Mutations in an antibody Fv modelled against a clostridial DUF2922 protein

The target is a DUF2922 domain-containing protein from Clostridia, and the sequence used may represent a single domain of it. The site comprises a helix, the loop that follows it, and neighbouring strands and loops.

Target sequence: MSKTLELIFVNTAGSKVTLRVAEPRDNLLESEVRAVMEQIVAKDIFTSPGGSLVGVAGARLVSRDVTEMDIV

Starting Fv: VH: QVQLVQSGAEVKKPGASVKLSCKASGYTFDGYFMHWVRQAPGQSLEWLGWIAPAIRLTQYSQKFQDRVTITRDTSARTSYMELSSLRSGDTAVYFCARENNIGLDMSHDYWGKGTLVTVSS VL: DIQMTQSPDSLAVSLGERATINCKSSQSLLSRYRNRNYLAWYQQKPGQPPKVLIYWASTRFSGVPDRFSASGSGTDFTLTISSLQAADVAVYYCHQSSGNSDTFGQGTKVEIK

Here is the predicted structure of the unmutated complex.
Amino acid sequence: MSKTLELIFVNTAGSKVTLRVAEPRDNLLESEVRAVMEQIVAKDIFTSPGGSLVGVAGARLVSRDVTEMDIV
Amino acid sequence: QVQLVQSGAEVKKPGASVKLSCKASGYTFDGYFMHWVRQAPGQSLEWLGWIAPAIRLTQYSQKFQDRVTITRDTSARTSYMELSSLRSGDTAVYFCARENNIGLDMSHDYWGKGTLVTVSS
Amino acid sequence: DIQMTQSPDSLAVSLGERATINCKSSQSLLSRYRNRNYLAWYQQKPGQPPKVLIYWASTRFSGVPDRFSASGSGTDFTLTISSLQAADVAVYYCHQSSGNSDTFGQGTKVEIK
């Protein structure tokens, strides 16, 4: 199973910006994810076409399962 | 409780590289930034960089960005710092330090005991 | 990078007297996110790692004695030890964690007079 953590921010223009994290650790707490996201915004380390990140909008864990079919 | 255990002292020749480790316990490793900071004998603290382990994002000091690499192994709850092209001025104690994220305080609340790296010919 | 300058470089104070350390940053440390000054103070004794005393410019870290206090905003910050004790002999550093890099002041050595 492949997992991606999507971190969703808001930029100065009010647009959403998504940062994708491959293979996040299992059992991450929502509070821990939010804390990292707020530190990212406070450190002002990302820019986007609509400006700097100024807020957090959400996060989601996306899982992808692949089952190979035997079709010889 | 929260503990950062650093690897042992290193002696290196000029031009070599060193890779130091910092193993964390007592907290959720991926939830906190990890910093690397060094201190030459008798000198001030000098920041090298940080890593956000959950997303492998790093930021390096401008002075060191061409020679420093900070990584992590989430399953081992360990951060690594590698410094290349060593010179005598790199002789220092190298610390890892956790950045506290509770209430967005952003201070370095727990520090390792440090690893002495000696660079001599 | 933001430059952090402490004064004085060293300070000799009699036991029970007040010690005052100043820290000046080359740029404002007031972050537009949450309107915080991301300025911290650390104590370091010989052979030990630094230990955090103050965060957000003026908030004492848990377990830090109340003789330690701090103030300031923007570019000018102060750490005060209201009644110096023998255990307070150390080097003190200010530290900024706003923007793209972290920077420490050069340190202030506090000794008993």

Every structure and outcome described here is computed rather than measured, so all statements about binding are predictions. H: and L: mark the binder's heavy and light chains, and target residues carry no prefix. Numbering is sequential along each chain.

In the starting model, CDR-H3 lies against the helix at E38, Q39, A42 and K43. CDR-H2 covers the nonpolar L7, V21, I45 and F46, CDR-H1 reaches R25 and E32, and CDR-L1 spans E38 to D44. Each trial is compared with the working design, the best one found up to that point.

Trial 1, H:F33→V, underperforms in silico. The CDR-H1 phenylalanine packs against Q39 and K43, and valine probably lacks the reach and flat surface to replace it. The variant cannot be placed reliably on the target, so its own contacts are unknown.

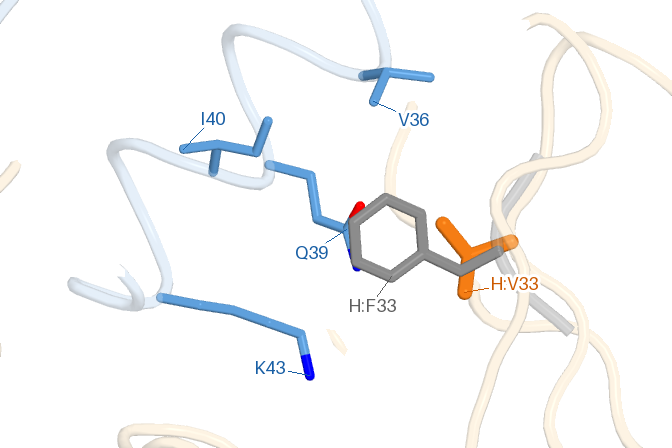
H:F33→V beside V36, Q39, I40 and K43, with the old side chain gray, the new one orange and target residues blue. In every panel, a dashed line is a polar contact in that particular model; only those that persist from model to model count as bonds in the text.

In trial 2, H:E99→R is predicted to destabilize the complex. This CDR-H3 glutamate hydrogen-bonds to Q39 and forms a salt bridge with K43. No dependable binding mode emerges for arginine, which would bring a longer, positively charged side chain up against the lysine.

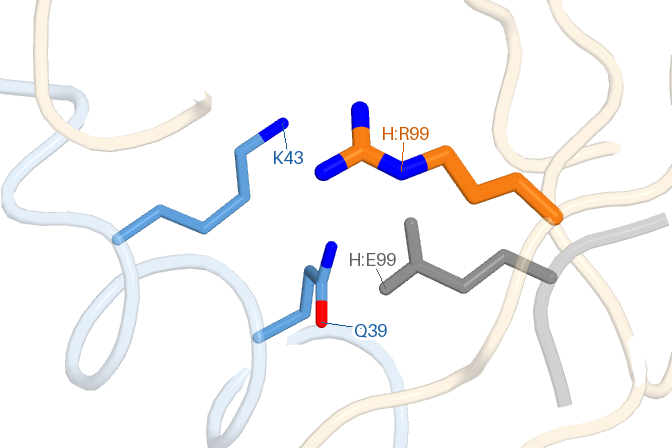
H:E99→R with Q39 and K43.

Trial 3 makes H:N100→M, which underperforms in silico and leaves the binding geometry uncertain. The asparagine only grazes Q39, so its target contacts do not explain the loss. An effect on the shape of CDR-H3 is possible.

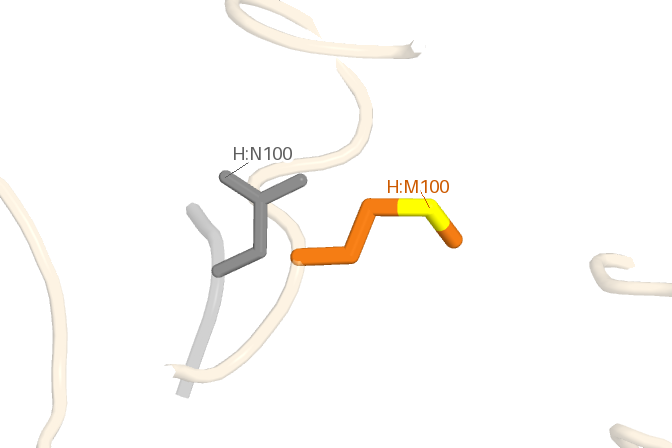
H:N100→M, with no target residue near enough to be drawn.

With H:E99→S in trial 4, the complex is predicted to be less stable, and the model does not settle on a clear arrangement. Serine is probably too short either to reach Q39 and K43 or to fill the space the glutamate occupies.

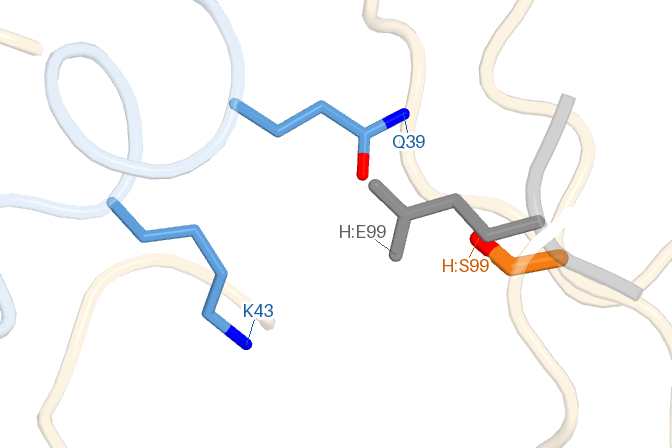
H:E99→S with Q39 and K43.

Trial 5, L:N100→I, performs about as well as the working design in silico. The CDR-L3 asparagine lightly brushes D44 and I45, and isoleucine does the same while also skimming K43. Neither forms a firm contact, and the mutation is not kept.

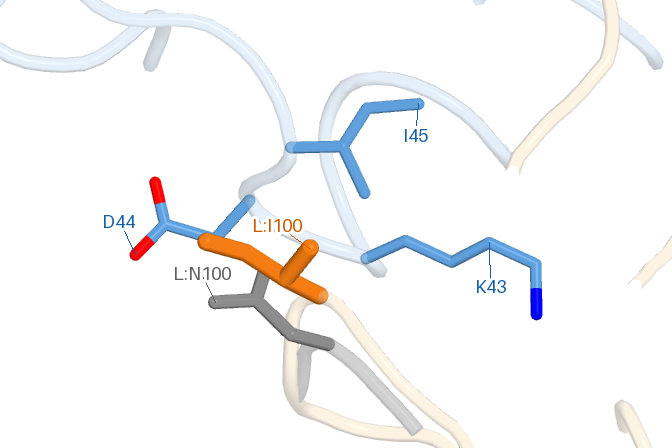
L:N100→I beside K43, D44 and I45.

In trial 6, L:R32→K leaves predicted stability essentially unchanged and is not adopted. The CDR-L1 arginine forms a salt bridge with D44, whereas lysine finds no lasting partner despite sharing its charge. Framework residue H:T74 also loses its packing on R25. These interactions appear to contribute little.

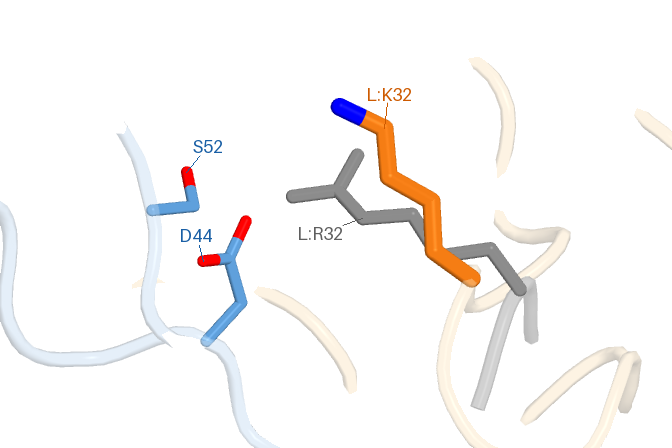
L:R32→K near D44 and S52.

Trial 7 introduces L:Y33→M, with little net effect in silico. The CDR-L1 tyrosine covers V41, A42 and V54, while methionine retains only V54. Elsewhere, H:I55 gains packing on L5 and H:N101 a hydrogen bond to Q39, but H:L57 leaves F46, and E38 loses both H:L104 and its salt bridge with L:R34. Gains and losses may offset each other, and the starting sequence remains the working design.

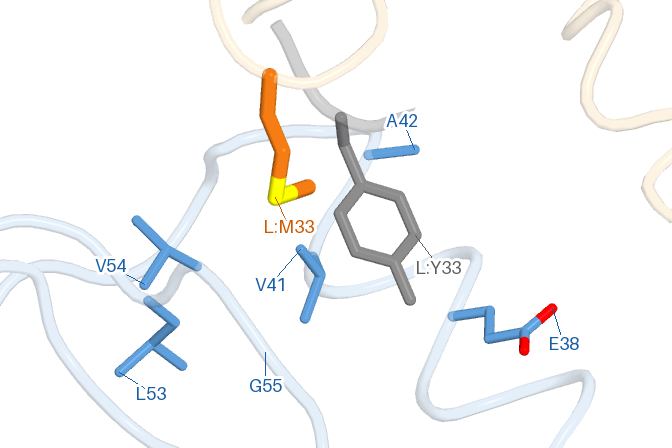
L:Y33→M with E38, V41, A42 and V54 among the surrounding target residues.

Trial 8, H:I102→E/H:H108→L/L:N100→A, outperforms the working design by a wide margin in silico, and all three mutations are carried forward. Neither CDR-H3 position makes a persistent target contact before or after. L:A100, replacing the loosely engaged asparagine, packs on I45 and forms a backbone-to-backbone hydrogen bond with K43. H:R56 gains a hydrogen bond to the E23 backbone, although H:L57 loses F46 and H:D30 lies close to the like-charged E32. A small side chain may let CDR-L3 sit closer, but the gain cannot be assigned to any one mutation.

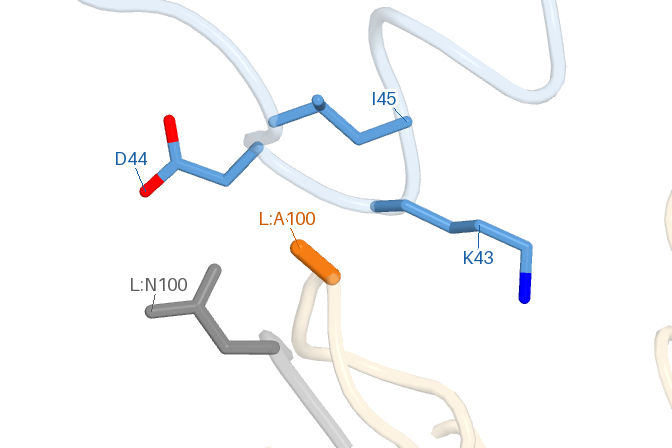
L:N100→A beside K43, D44 and I45.

In trial 9, H:E99→L is predicted to stabilize the complex and joins the working design. Leucine gives up the hydrogen bond to Q39 and the salt bridge with K43, keeping only a faint contact with Q39. Around it, the L:S97 backbone bonds to K43, H:M106 trades packing on A42 for Q39, and H:L57 returns to F46. The salt bridge is therefore dispensable in this background. Taken with the arginine and serine variants, the result suggests that a medium-sized side chain fits here, and leucine may fill the space without the cost of burying a charge.

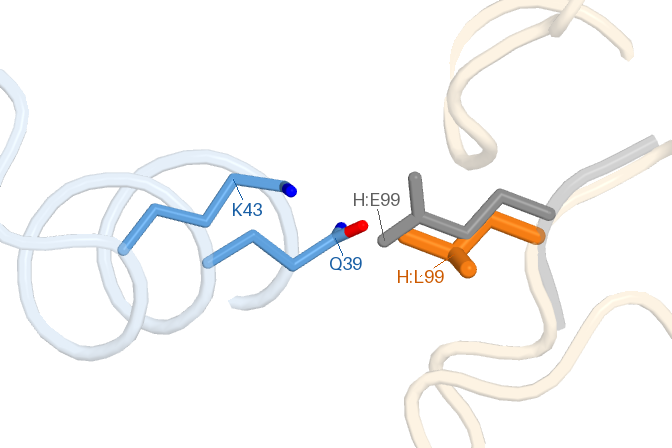
H:E99→L with Q39 and K43.

Trial 10 combines H:F33→Y/H:L104→P/L:S31→G and is predicted to destabilize the complex severely. No reliable placement is obtained. Tyrosine adds a hydroxyl to the ring that packs on Q39 and K43, proline constrains CDR-H3 where leucine rests on E38 and Q39, and glycine removes the hydroxyl that bonds to the A42 backbone. Any of these could be responsible.

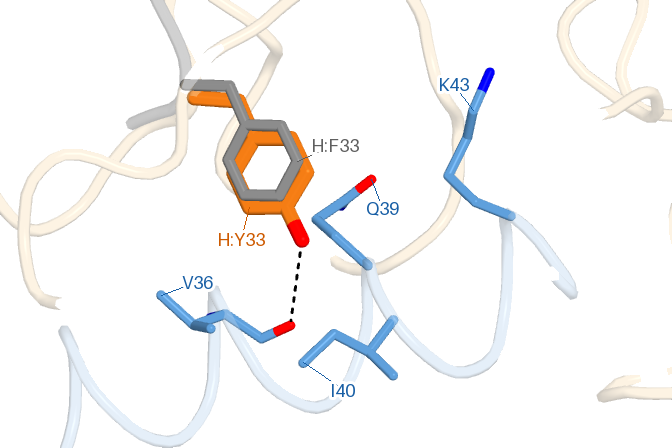
H:F33→Y beside V36, Q39, I40 and K43.

H:D30→N, in trial 11, is about neutral in silico and is not retained. The CDR-H1 aspartate packs on R25 and L28 and forms a salt bridge with R25, while asparagine packs on E32 instead. Removing the charge may cost the attraction to R25 while relieving repulsion from E32.

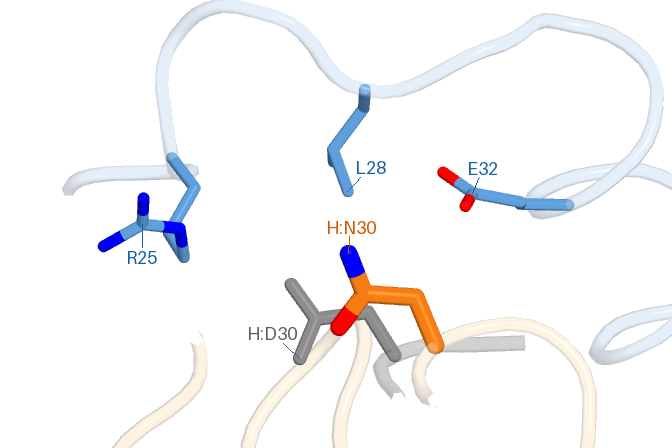
H:D30→N with R25, L28 and E32.

Trial 12, H:M106→L, outperforms the working design in silico and is carried forward. The CDR-H3 methionine packs on Q39 and K43, whereas leucine makes only glancing contact with Q39, A42 and K43. H:F33 gains packing on I45, and the backbones of L:S97 and L:A100 lose their hydrogen bonds to K43. These contacts do not readily explain the improvement, though the shorter, less flexible leucine may let its neighbours settle better.

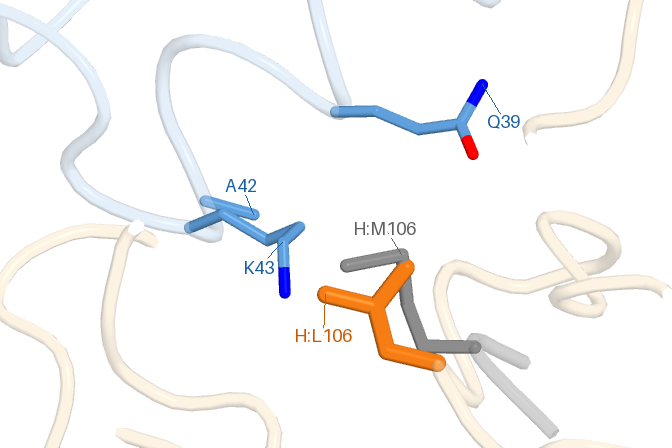
H:M106→L beside Q39, A42 and K43.

In trial 13, H:D30→R/H:N101→H/L:Y38→H underperforms heavily in silico. H:R30 exchanges the salt bridge with R25 for one with E32 and bonds to the N27 backbone. H:H101 packs on Q39 as the asparagine does, and L:H38 replaces the tyrosine's packing on A42 with a hydrogen bond to that residue's backbone. Meanwhile H:L104 loses Q39 and L:S97 loses its hydrogen bond to K43. The new polar contacts may not make up for a looser hold on the helix, but no mutation is isolated as the cause.

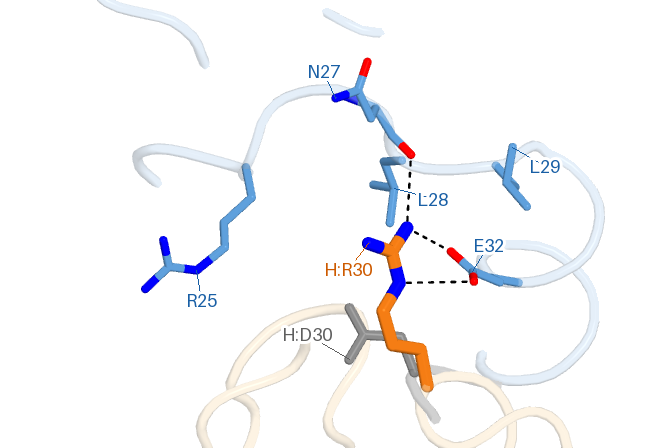
H:D30→R with R25, N27, L28, L29 and E32.

Trial 14, L:A100→Q, is predicted to destabilize the complex greatly. Glutamine keeps the alanine's packing on I45 and adds a hydrogen bond to the I45 backbone, but the neighbouring L:G99 loses its backbone hydrogen bond to K43. The longer side chain may shift CDR-L3 away from the lysine. This fits a preference for alanine over asparagine and isoleucine as well, although those comparisons involve other mutations.

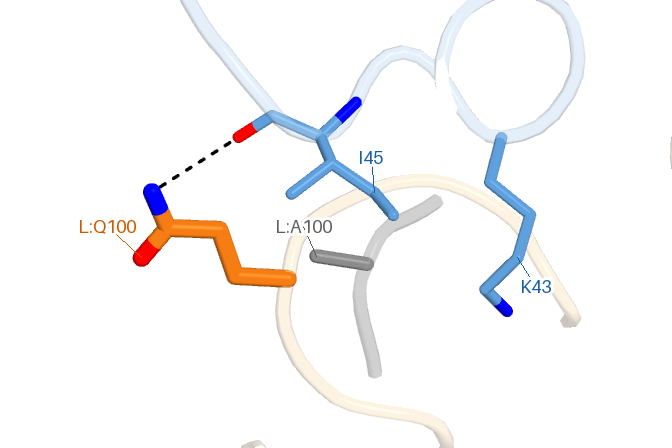
L:A100→Q beside K43 and I45.

With H:R56→W, trial 15 underperforms in silico. The CDR-H2 arginine hydrogen-bonds to the backbone of A22 and E23, and tryptophan makes no sustained contact. Exposed backbone carbonyls probably suit a long, flexible hydrogen-bond donor better than a rigid ring.

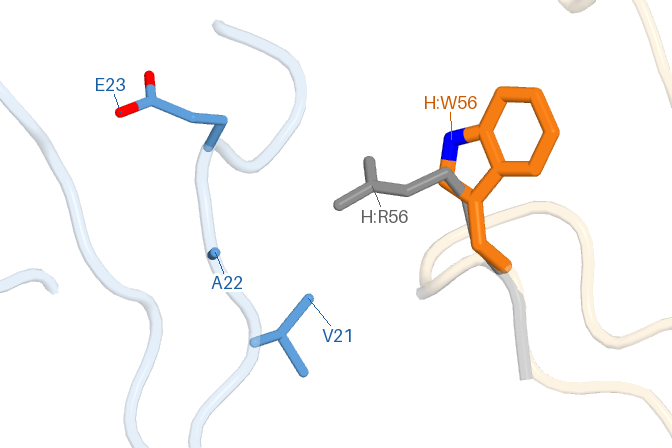
H:R56→W near V21, A22 and E23.

Trial 16, H:G31→A/H:A54→P/H:L99→N, lowers the predicted stability of the complex. The backbone hydrogen bond from H:G31 to Q39 disappears, and alanine merely brushes E32 and A35. H:P54 packs on V36, which the original alanine only grazes, and H:N99 forms a hydrogen bond to Q39 that leucine cannot make. H:F33 loses I45, while L:R32 gains V54. At K43, backbone bonds from L:S97 and L:A100 replace the bond from the L:S97 side chain. Losing the glycine or restoring polarity at H:99 could each be costly, but the trial does not separate them.

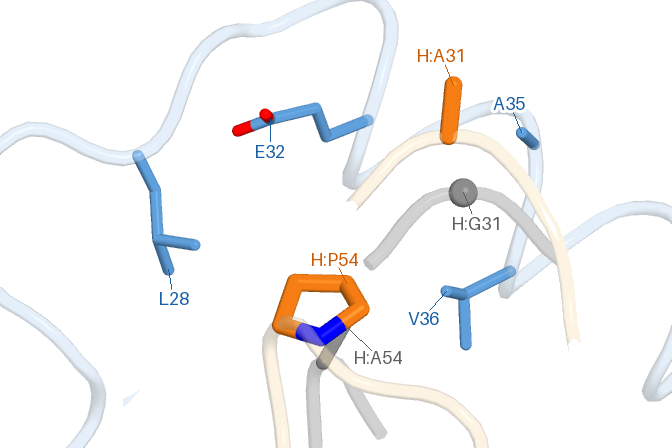
H:G31→A/H:A54→P with L28, E32, A35 and V36.

In trial 17, H:W50→M performs on a par with the working design in silico and is not kept. The CDR-H2 tryptophan packs on K43 and I45, while methionine has just a slight contact with I45. Its neighbours may compensate, since H:F33 gains packing on V36, H:L57 on I40 and H:Q59 on I45.

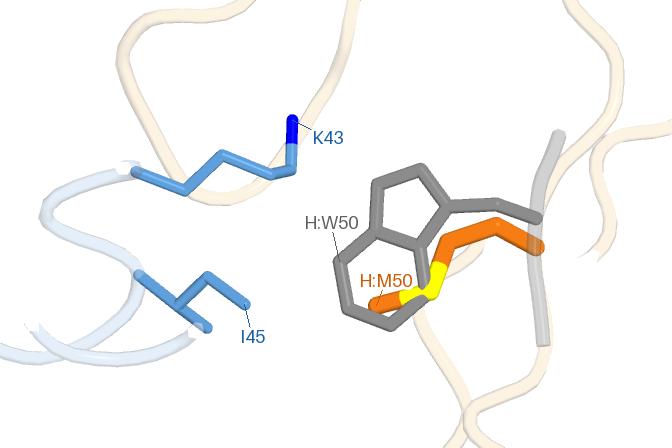
H:W50→M beside K43 and I45.

Trial 18, H:G31→S/H:L99→W/L:S31→E, is predicted to destabilize the complex sharply and yields no trustworthy binding mode. Serine adds a side chain where the glycine backbone bonds to Q39, and tryptophan is much bulkier than the leucine beside Q39 and K43. Glutamate cannot donate the hydrogen bond that L:S31 makes to the A42 backbone. Each is a plausible cause, and their shares are unknown.

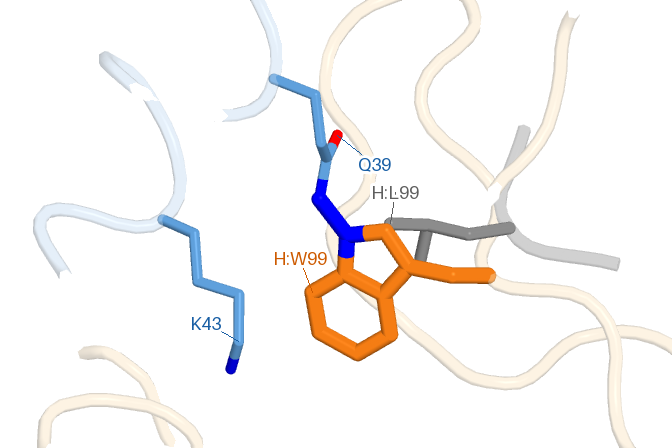
H:L99→W with Q39 and K43.

The best design overall is the one from trial 12, carrying H:E99→L/H:I102→E/H:M106→L/H:H108→L/L:N100→A. It far outperforms the starting Fv in silico, and its interface is predicted with moderate confidence.

Final Fv: VH: QVQLVQSGAEVKKPGASVKLSCKASGYTFDGYFMHWVRQAPGQSLEWLGWIAPAIRLTQYSQKFQDRVTITRDTSARTSYMELSSLRSGDTAVYFCARLNNEGLDLSLDYWGKGTLVTVSS VL: DIQMTQSPDSLAVSLGERATINCKSSQSLLSRYRNRNYLAWYQQKPGQPPKVLIYWASTRFSGVPDRFSASGSGTDFTLTISSLQAADVAVYYCHQSSGASDTFGQGTKVEIK

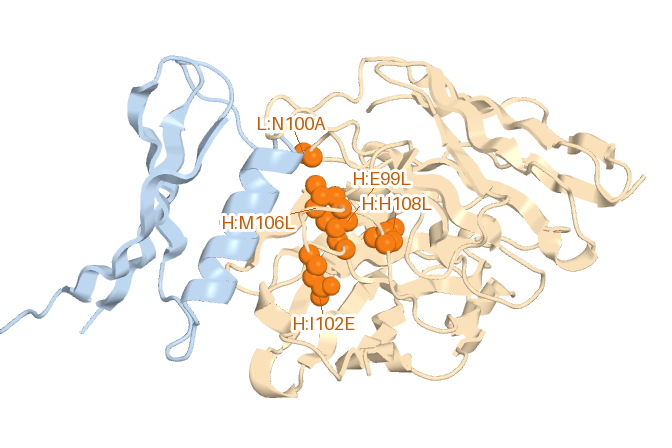
The whole final complex, with the target pale blue, the binder pale orange and side chains that differ from the start as orange spheres.

The predictions favor a binder that closely surrounds Q39, A42, K43 and I45. H:F33 supplies an aromatic ring over Q39, K43 and I45, the H:G31 backbone bonds to Q39, and H:N101 and H:L104 pack against it. Leucine is preferred at both H:99 and H:106. The charge on K43 is met from the light chain, through a salt bridge with L:D102 and hydrogen bonds from L:S97 and the L:G99 backbone, with a small alanine at L:100 resting on I45. Toward the edges, the models pair nonpolar H:I55 and H:L57 with L7, V21, V36 and F46, and use the donors H:R56 and L:S31 on exposed target backbone.

The substitutions tried at H:D30, H:W50, L:R32 and L:Y33 are tolerated when made singly, which suggests some freedom there. The predictions disfavor valine at H:33, arginine or serine at H:99, methionine at H:100, tryptophan at H:56 and especially glutamine at L:100. Changes to H:G31 and L:S31 warrant caution, although they are tested only in combination. Across these trials, a snug fit around the helix appears to matter more for predicted binding than adding a hydrogen bond or salt bridge.